# Editing a minibinder against a ToxN/AbiQ family toxin

The surface this binder covers is made of several target loops, a neighbouring helix and a little strand, with basic side chains set among aromatic and polar ones. It belongs to a type III toxin-antitoxin system toxin of the ToxN/AbiQ family, from Oscillospiraceae. Every structure and binding outcome here is computed, and nothing has been measured.

The target sequence: MGVVENGLYTVKDSYFEDFPNKYFMDNKKGNRPYFFTLLDSDGIYWMIPMSKQVDTYRPKIAKEEAKRGKGNCIFYHIGVIAGAERAFSIGDSIPITADYIDSPYTIKEIHYVSRDQKMCRELRSKAMRFLKLVENGKIHTNVNIMAIKKKLLGR

The starting binder, of 74 residues: MTQEQKDELRRLLELFKASSSKEEKLSYAKQIAEVFESAGIQNMSLSEIVDEGELTPEQQEFVIQFVERILREN

The two are predicted to dock like this:
């Protein structure tokens, strides 16, 4: 079946073996959840890694909002998944093809797909803004994700 | 980036590498960040290093790797 928008997925360890970089977030042996909201016009899935470590991200968001205004941190977002706060590290988004998607991420044995439309729209908007700045050379990510996208498209 | 900006980055990176103290390395990292800002280049981890004033061995390696990558890529 296709990849469901606003669904959570895991990413195969083979992706990180094929594109090794010490600055990737740890894939936790295939157990890190990623949020899917953006399939770009070139057919690339942009996956947002998630973290339970919300307290790490909260001060980073506050600093960026002090600079840019409330709601204007495009790198990180804190939202609720299954009744608990989670951090979405938009700044660590990775480009993948569908063959690198490992499995649907389940909560209580059910594939989790967010129905919080307000949060999902906000995440999509932030991801699109972030990626536009990366594509335009204004943001340089720790992992050169545009180079990875180029390699994926050249297959 | 202008050639002047690239030359300044190379100079600052060599000073960063040659520094023996965390305080000197952090001062050079801040100057590197200023050159990137003037060139319109942003990176989250470099901003955090400057804002927090923390420079672990891993962050030092990141500064070196990032500057070298940007100089290769222009």
């Amino acid at each position: 079946m296709g990849v469901v928008e606003n669904g959570l997925y895991t990413v195969k360890d083979s992706y990180f073996e094929d594109f090794p970089n010490k600055y990737f977030m740890d894939n936790k042996k295939g157990n890190r959840p990623y949020f899917f909201t953006l399939l770009d016009s070139d057919g690339i899935y942009w996956m947002i890694p998630m973290s339970k470590q919300v307290d790490t991200y909260r001060p980073k968001i506050a600093k960026e909002e002090a600079k840019r205004g409330k709601g204007n941190c495009i790198f990180y977002h804190i939202g609720v998944i299954a009744g608990a706060e989670r951090a979405f590290s938009i700044g660590d988004s990775i480009p993948i093809t569908a063959d690198y998607i490992d499995s649907p991420y389940t909560i209580k044995e059910i594939h989790y797909v967010s129905r919080d439309q307000k949060m999902c729209r906000e995440l999509r908007s932030k991801a699109m803004r972030f990626l536009k700045l990366v594509e335009n050379g204004k943001i340089h990510t720790n992992v050169n994700i545009m180079a990875i996208k180029k390699k994926l498209l050249g297959r | 980036m202008t050639q002047e900006q690239k030359d300044e980055l190379r100079r600052l990176l060599e000073l960063f590498k040659a520094s023996s103290s965390k305080e000197e390395k952090l001062s050079y990292a801040k100057q590197i960040a200023e050159v990137f800002e003037s060139a319109g280049i942003q990176n989250m981890s470099l901003s955090e290093i400057v804002d927090e004033g923390e420079l672990t061995p891993e962050q030092q390696e990141f500064v070196i790797q990032f500057v070298e990558r940007i100089l290769r890529e222009n």

The binder faces the target with helices 3 and 4 and the loop leading into helix 3. Each mutant is made from the best design so far, called the template, and compared with it. Edits always name binder residues.

## R69Y

Is R69Y expected to keep, gain or lose binding? It is predicted to lose a great deal. In the template, R69 on helix 4 hydrogen-bonds to the backbone of target T141 and N142. With tyrosine, no reliable complex emerges. A rigid ring probably cannot replace arginine's flexible reach and hydrogen-bond donors.

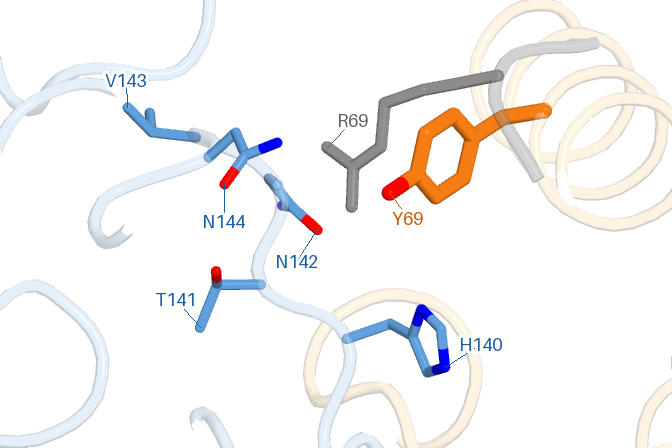
R69Y beside target H140 to N144, with the old side chain gray, the new one orange and target residues blue. Throughout, dashed lines are the polar contacts of just the one model drawn; only those that persist from model to model count as bonds in the text.

## M44L

Does M44L strengthen the modelled hold on the target? No, it stays roughly where it was. Methionine and leucine both rest against target F75 from helix 3, so either hydrophobic side chain seems adequate. The template keeps M44.

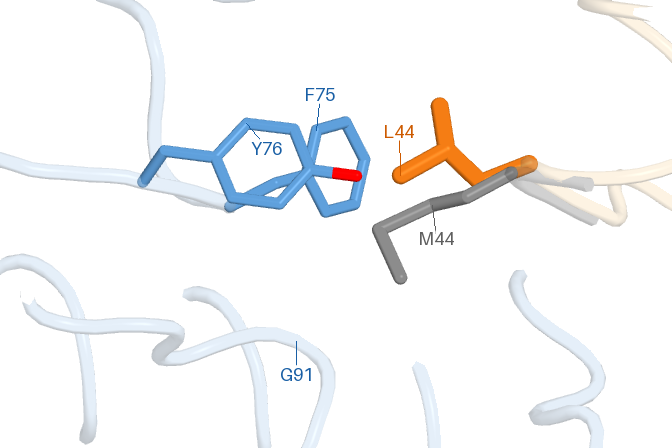
M44L with target F75, Y76 and G91.

## Q42R

What affinity change is expected for Q42R? An increase, and this mutant becomes the template. The loop glutamine contacts target K138 and H140 through backbone hydrogen bonds. Arginine keeps these, lies against target F75 and I139, and forms a salt bridge with E64, apparently outweighing the nearby positive charge of R68. Binder M44 also gains contact with target Y76, and binder E52 pairs with target K60.

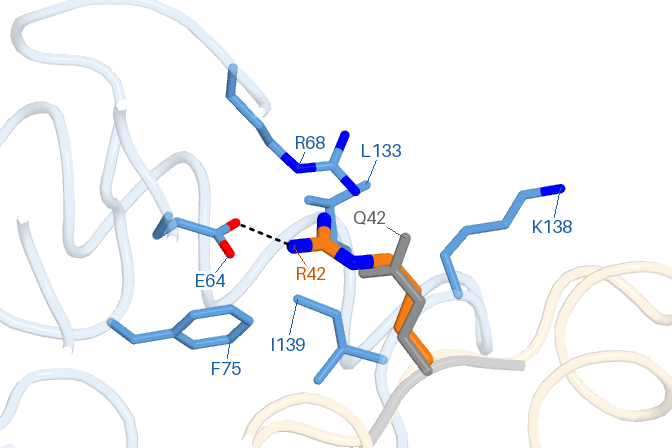
Q42R with target E64, R68, F75, K138 and I139.

## R42K + E48S + Q65K

Which is predicted to bind more strongly, R42K + E48S + Q65K or the template? The template, by far. The mutant has no dependable pose. It replaces R42, removes the helix 3 carboxylate that engages target K60 and Y76, and puts a positive charge where Q65 hydrogen-bonds to target Y23. Any of these could contribute.

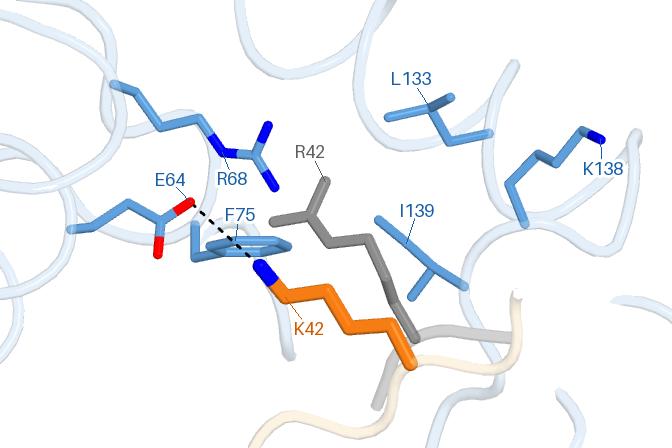
R42K with target E64, R68, F75, K138 and I139.

## R42K + M44S

Were the binder to carry R42K + M44S, how would it fare? Likely far worse, with no credible complex predicted. Lysine keeps the charge but lacks arginine's flat guanidinium, while serine is probably too short to cover target F75, Y76 and G91 as M44 does. We cannot separate the two effects.

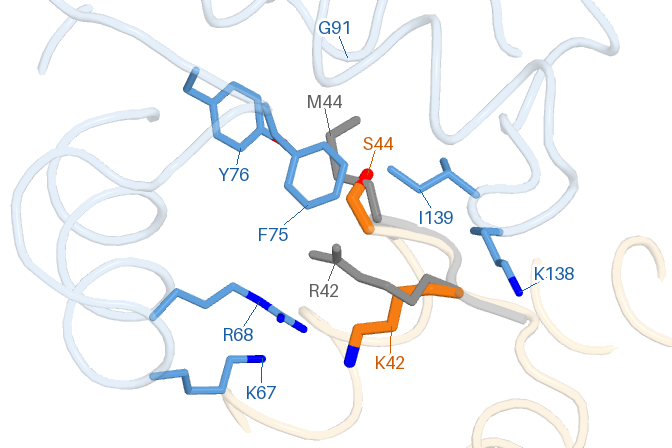
R42K + M44S laid onto the earlier design's pose, near target F75, Y76, G91 and I139.

## M44Q + Q65D

Should we expect M44Q + Q65D to keep, gain or lose binding? A gain is predicted, and both edits enter the template. Q44 retains contact with target F75 but gives up Y76 and G91 in this model. On helix 4, D65 preserves the hydrogen bond to target Y23, leans on that ring and adds a salt bridge to K22, against which binder E61 now also rests. The new charge pair is a plausible cause, though neither edit is tested alone.

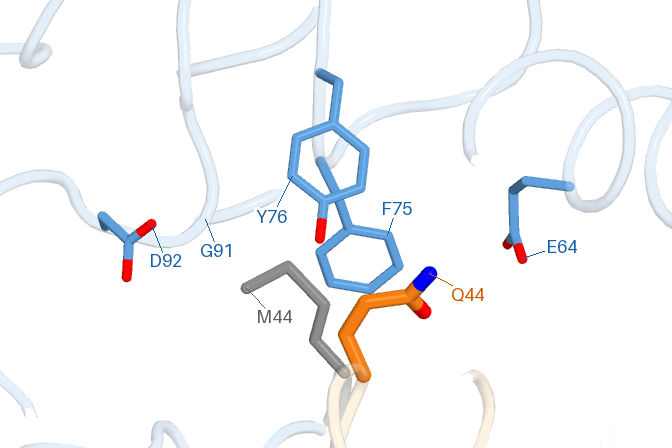
M44Q with target E64, F75, Y76, G91 and D92.

## R42P

Does R42P tighten the predicted grip? No, it weakens it greatly. Of arginine's contacts, proline keeps only the one with target I139. The backbone hydrogen bonds to target K138 and H140 vanish, probably because proline has no amide hydrogen and restricts the loop's shape.

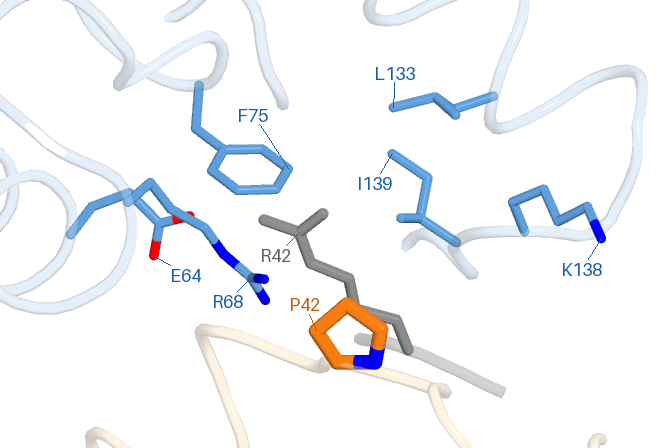
R42P with target E64, R68, F75, K138 and I139.

## R42A + N43Y

How is affinity expected to change with R42A + N43Y? It falls steeply. A42 keeps the backbone pairing and contact with target I139, but loses F75 and E64. Next along the loop, N43 hydrogen-bonds to target N142 and the H140 backbone, whereas tyrosine only grazes H140. Binder Q44 shifts from target F75 toward G91 and H140, and binder R69 releases the N142 backbone, suggesting a wider disturbance.

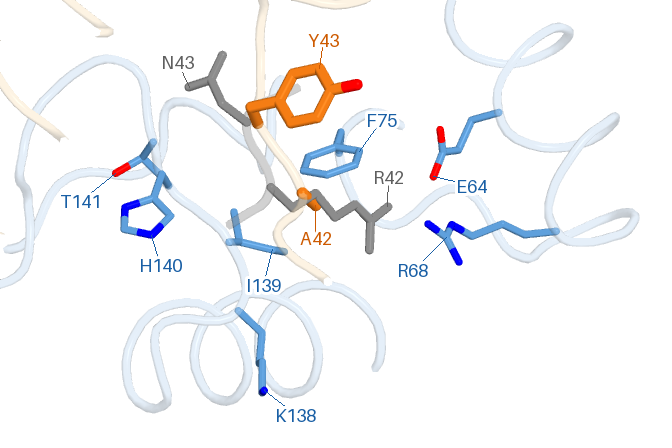
R42A + N43Y with target E64, F75 and K138 to T141.

## E48K + E61M + R69H

Set E48K + E61M + R69H against the template: which should bind better? The template, by a wide predicted margin. The mutant cannot be placed with confidence. It reverses the charge facing target K60, removes an acid paired with target K22, and shortens the side chain reaching the T141 and N142 backbone. The damage cannot be assigned to one edit.

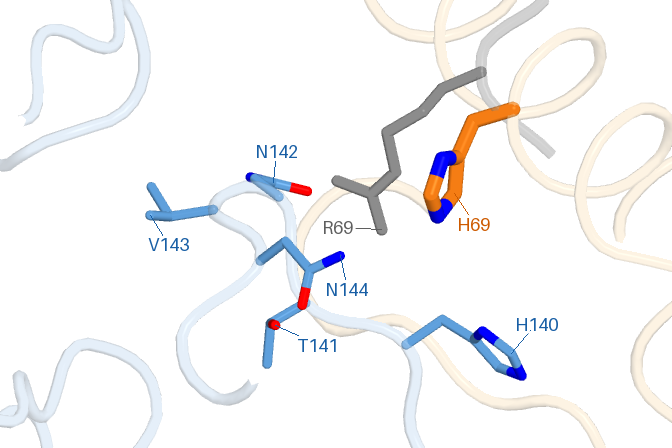
R69H with target H140 to N144.

## R42F

How would a binder carrying R42F fare? Better, the prediction says, so F42 joins the template. Phenylalanine keeps contact with target F75 and the backbone bond to H140, while the E64 salt bridge, the I139 contact and, in this model, the K138 bond go. Fewer contacts make the gain hard to explain. Ring-on-ring packing and relief from repulsion by target R68 may account for it.

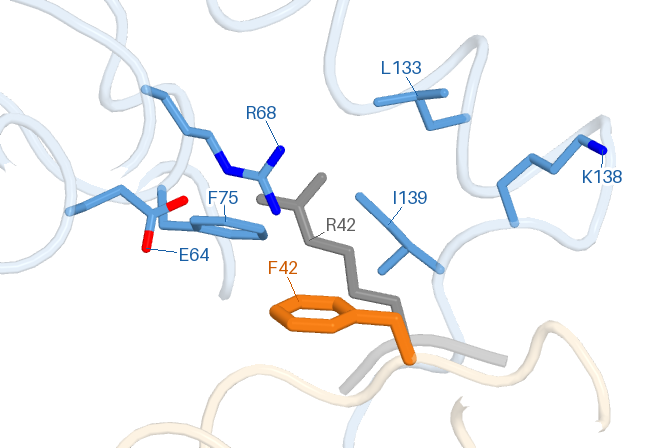
R42F with target E64, R68, F75, K138 and I139.

## Q44A + S47F + E48S

Would Q44A + S47F + E48S keep, gain or lose binding? A heavy loss is expected. In the template, these helix 3 residues engage target F75, K67, and K60 with Y76, respectively. None of the replacements makes a lasting contact, and binder E52 loses its salt bridge to K60. Binder F42 picks up target I139, but the helix appears to have lost much of its footing.

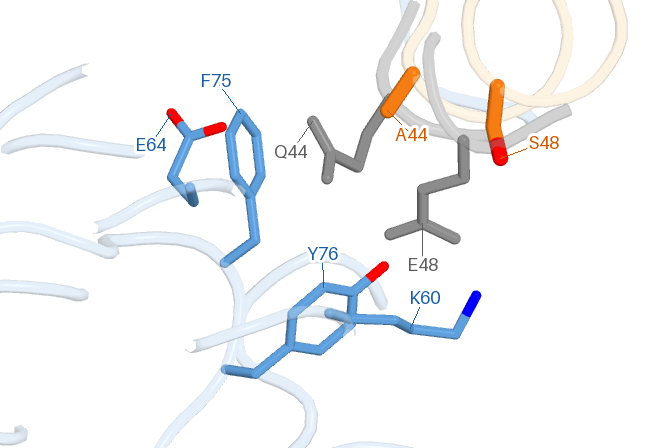
E48S and Q44A with target K60, E64, F75 and Y76.

## E48R

Does E48R strengthen predicted binding? No, binding gets weaker. Arginine still lies along target K60, but like charges now face each other, and the contacts with Y76 are gone. Binder E52 also loses K60, while binder D51 gains contact with target K63. This single edit suggests that the site prefers an acid.

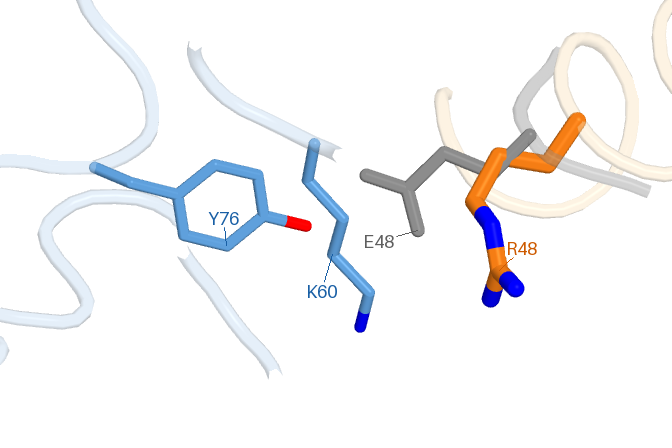
E48R with target K60 and Y76.

## A33V + I41K + V63I

What affinity change should we expect from A33V + I41K + V63I? An increase, and all three edits pass into the template. In the loop, K41 lies against target H140 as isoleucine does and adds a hydrogen bond to it. Positions 33 on helix 2 and 63 on helix 4 make no regular target contact before or after, but might adjust the binder's own packing. Binder F36 now meets target H140, and binder D51 meets K63. The credit cannot be divided.

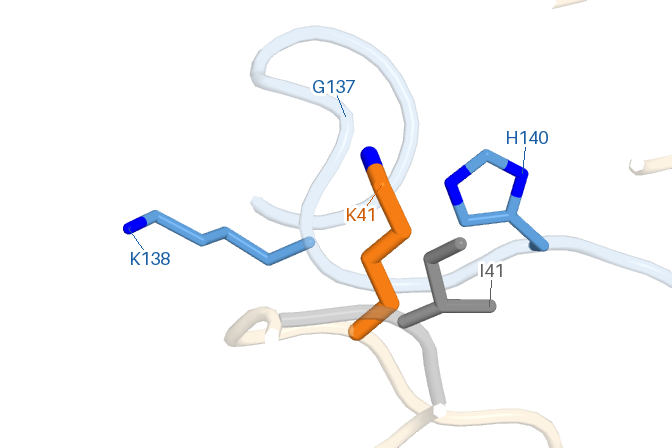
I41K with target G137, K138 and H140.

## R69N

Which ranks higher for predicted binding, R69N or the template? The template. R69 bonds to the backbone of target T141 and N142 and lies against N144. Asparagine is polar but seems too short, and holds none of these contacts. Binder E73 loses its hydrogen bond to target N144 too, so arginine may help position it.

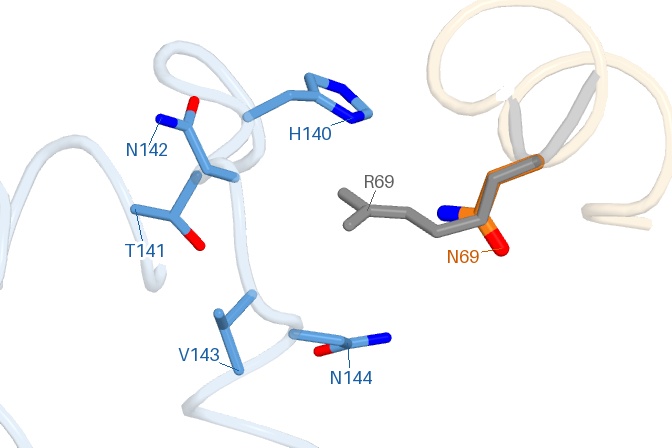
R69N with target H140 to N144.

## F42L + F62S + R69K

Suppose the binder carried F42L + F62S + R69K: how would it compare? Likely far worse, and no trustworthy pose is found. The mutant gives up the ring against target F75, the helix 4 ring against Y23 and N142, and the guanidinium at the T141 and N142 backbone. Even the conservative-looking edits remove distinctive chemistry, though their separate costs are unknown.

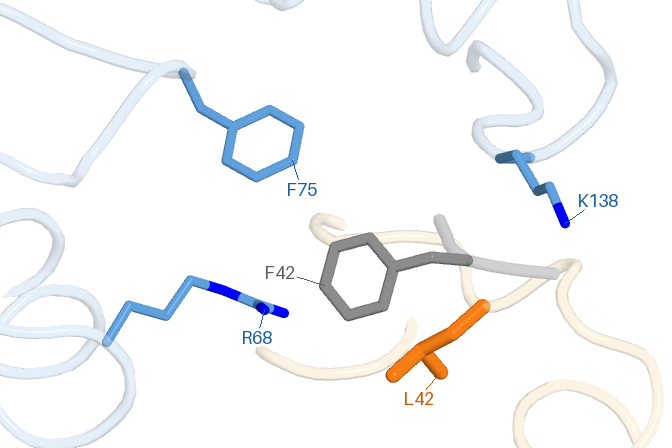
F42L laid onto the earlier design's pose, with target R68, F75 and K138.

## Q44F

Is Q44F likely to keep, gain or lose binding? It is predicted to keep it, and the template retains Q44. Glutamine here touches target F75 and Y76, and phenylalanine extends to K60 and E64 as well. However, binder E48 loses target Y76 and binder E52 loses K60, so the added packing may be offset by lost polar contacts.

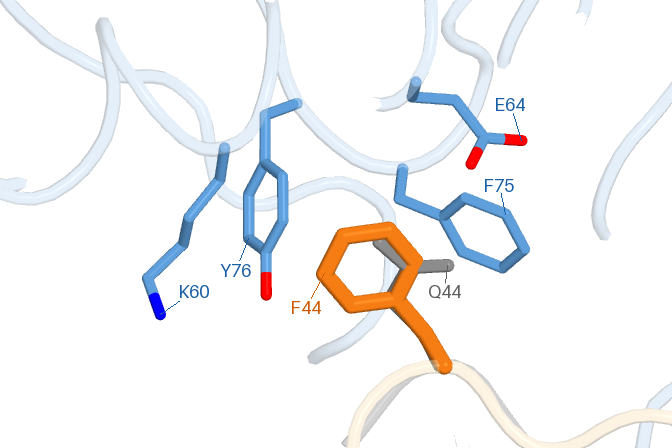
Q44F with target K60, E64, F75 and Y76.

## Q44K + E52Y + R69T

Does Q44K + E52Y + R69T improve the computed hold? No, it weakens it. K44 keeps target F75 and Y76, reaches G91 and forms a salt bridge with D92. On helix 3, Y52 trades the K60 salt bridge for packing against target K60 and K63 and hydrogen bonds to the P59 and K60 backbone. T69 loses arginine's contacts, and binder E73 again releases target N144. The resemblance to R69N points to position 69, without isolating it.

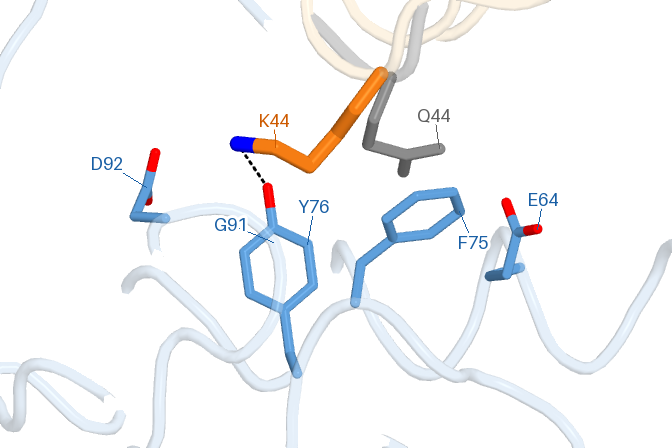
Q44K with target E64, F75, Y76, G91 and D92.

## F62L

What is the expected affinity change for F62L? A decrease. Phenylalanine spans target Y23 and N142, while leucine touches only Y23. The broader ring seems necessary to bridge these two loops.

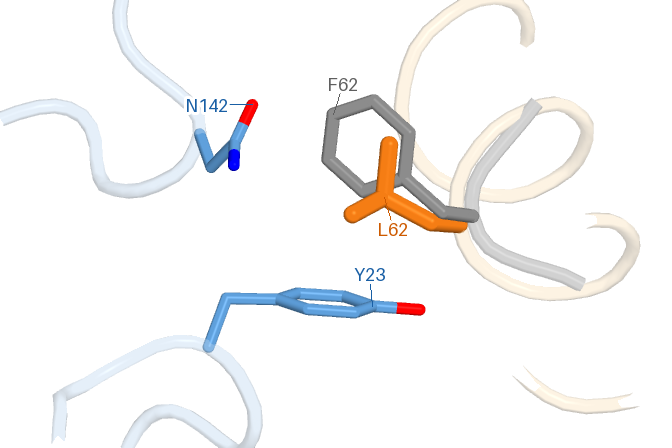
F62L with target Y23 and N142.

## What this target wants from a binder

The best design overall carries A33V + I41K + Q42F + M44Q + V63I + Q65D. It is predicted to bind far better than the start, with a confidently modelled interface.

Its sequence: MTQEQKDELRRLLELFKASSSKEEKLSYAKQIVEVFESAGKFNQSLSEIVDEGELTPEQQEFIIDFVERILREN

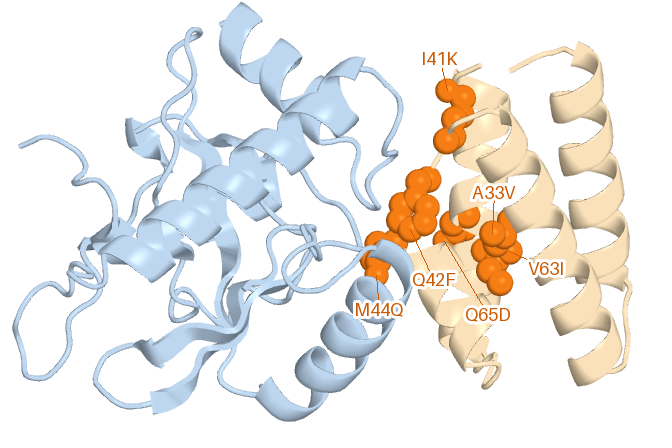
The whole final complex, with the target pale blue, the binder pale orange and side chains that differ from the start as orange spheres.

The predictions favor a binder that holds the target loop from K138 to N144. Binder position 42 pairs with its backbone and does best with a large side chain reaching target F75, phenylalanine ahead of arginine. Binder N43 and S45 supply hydrogen bonds, while F36, K41, F66 and I70 surround target H140. Arginine is favored at 69, where every replacement, alone or in combination, scores a predicted loss, and an aromatic ring is favored at 62.

Around this centre, the models favor acids facing the target's lysines: binder E48 and E52 at K60, D51 at K67, and E61 and D65 at K22. Only E48 among these is tested alone. Position 44 is more forgiving, accepting several medium or large side chains against target F75.

The predictions argue against proline at 42, positive charge at 48, a smaller side chain at 62, and giving up arginine at 69. Small residues at 44 and tyrosine at 43 are also suspect, though they appear only alongside other edits.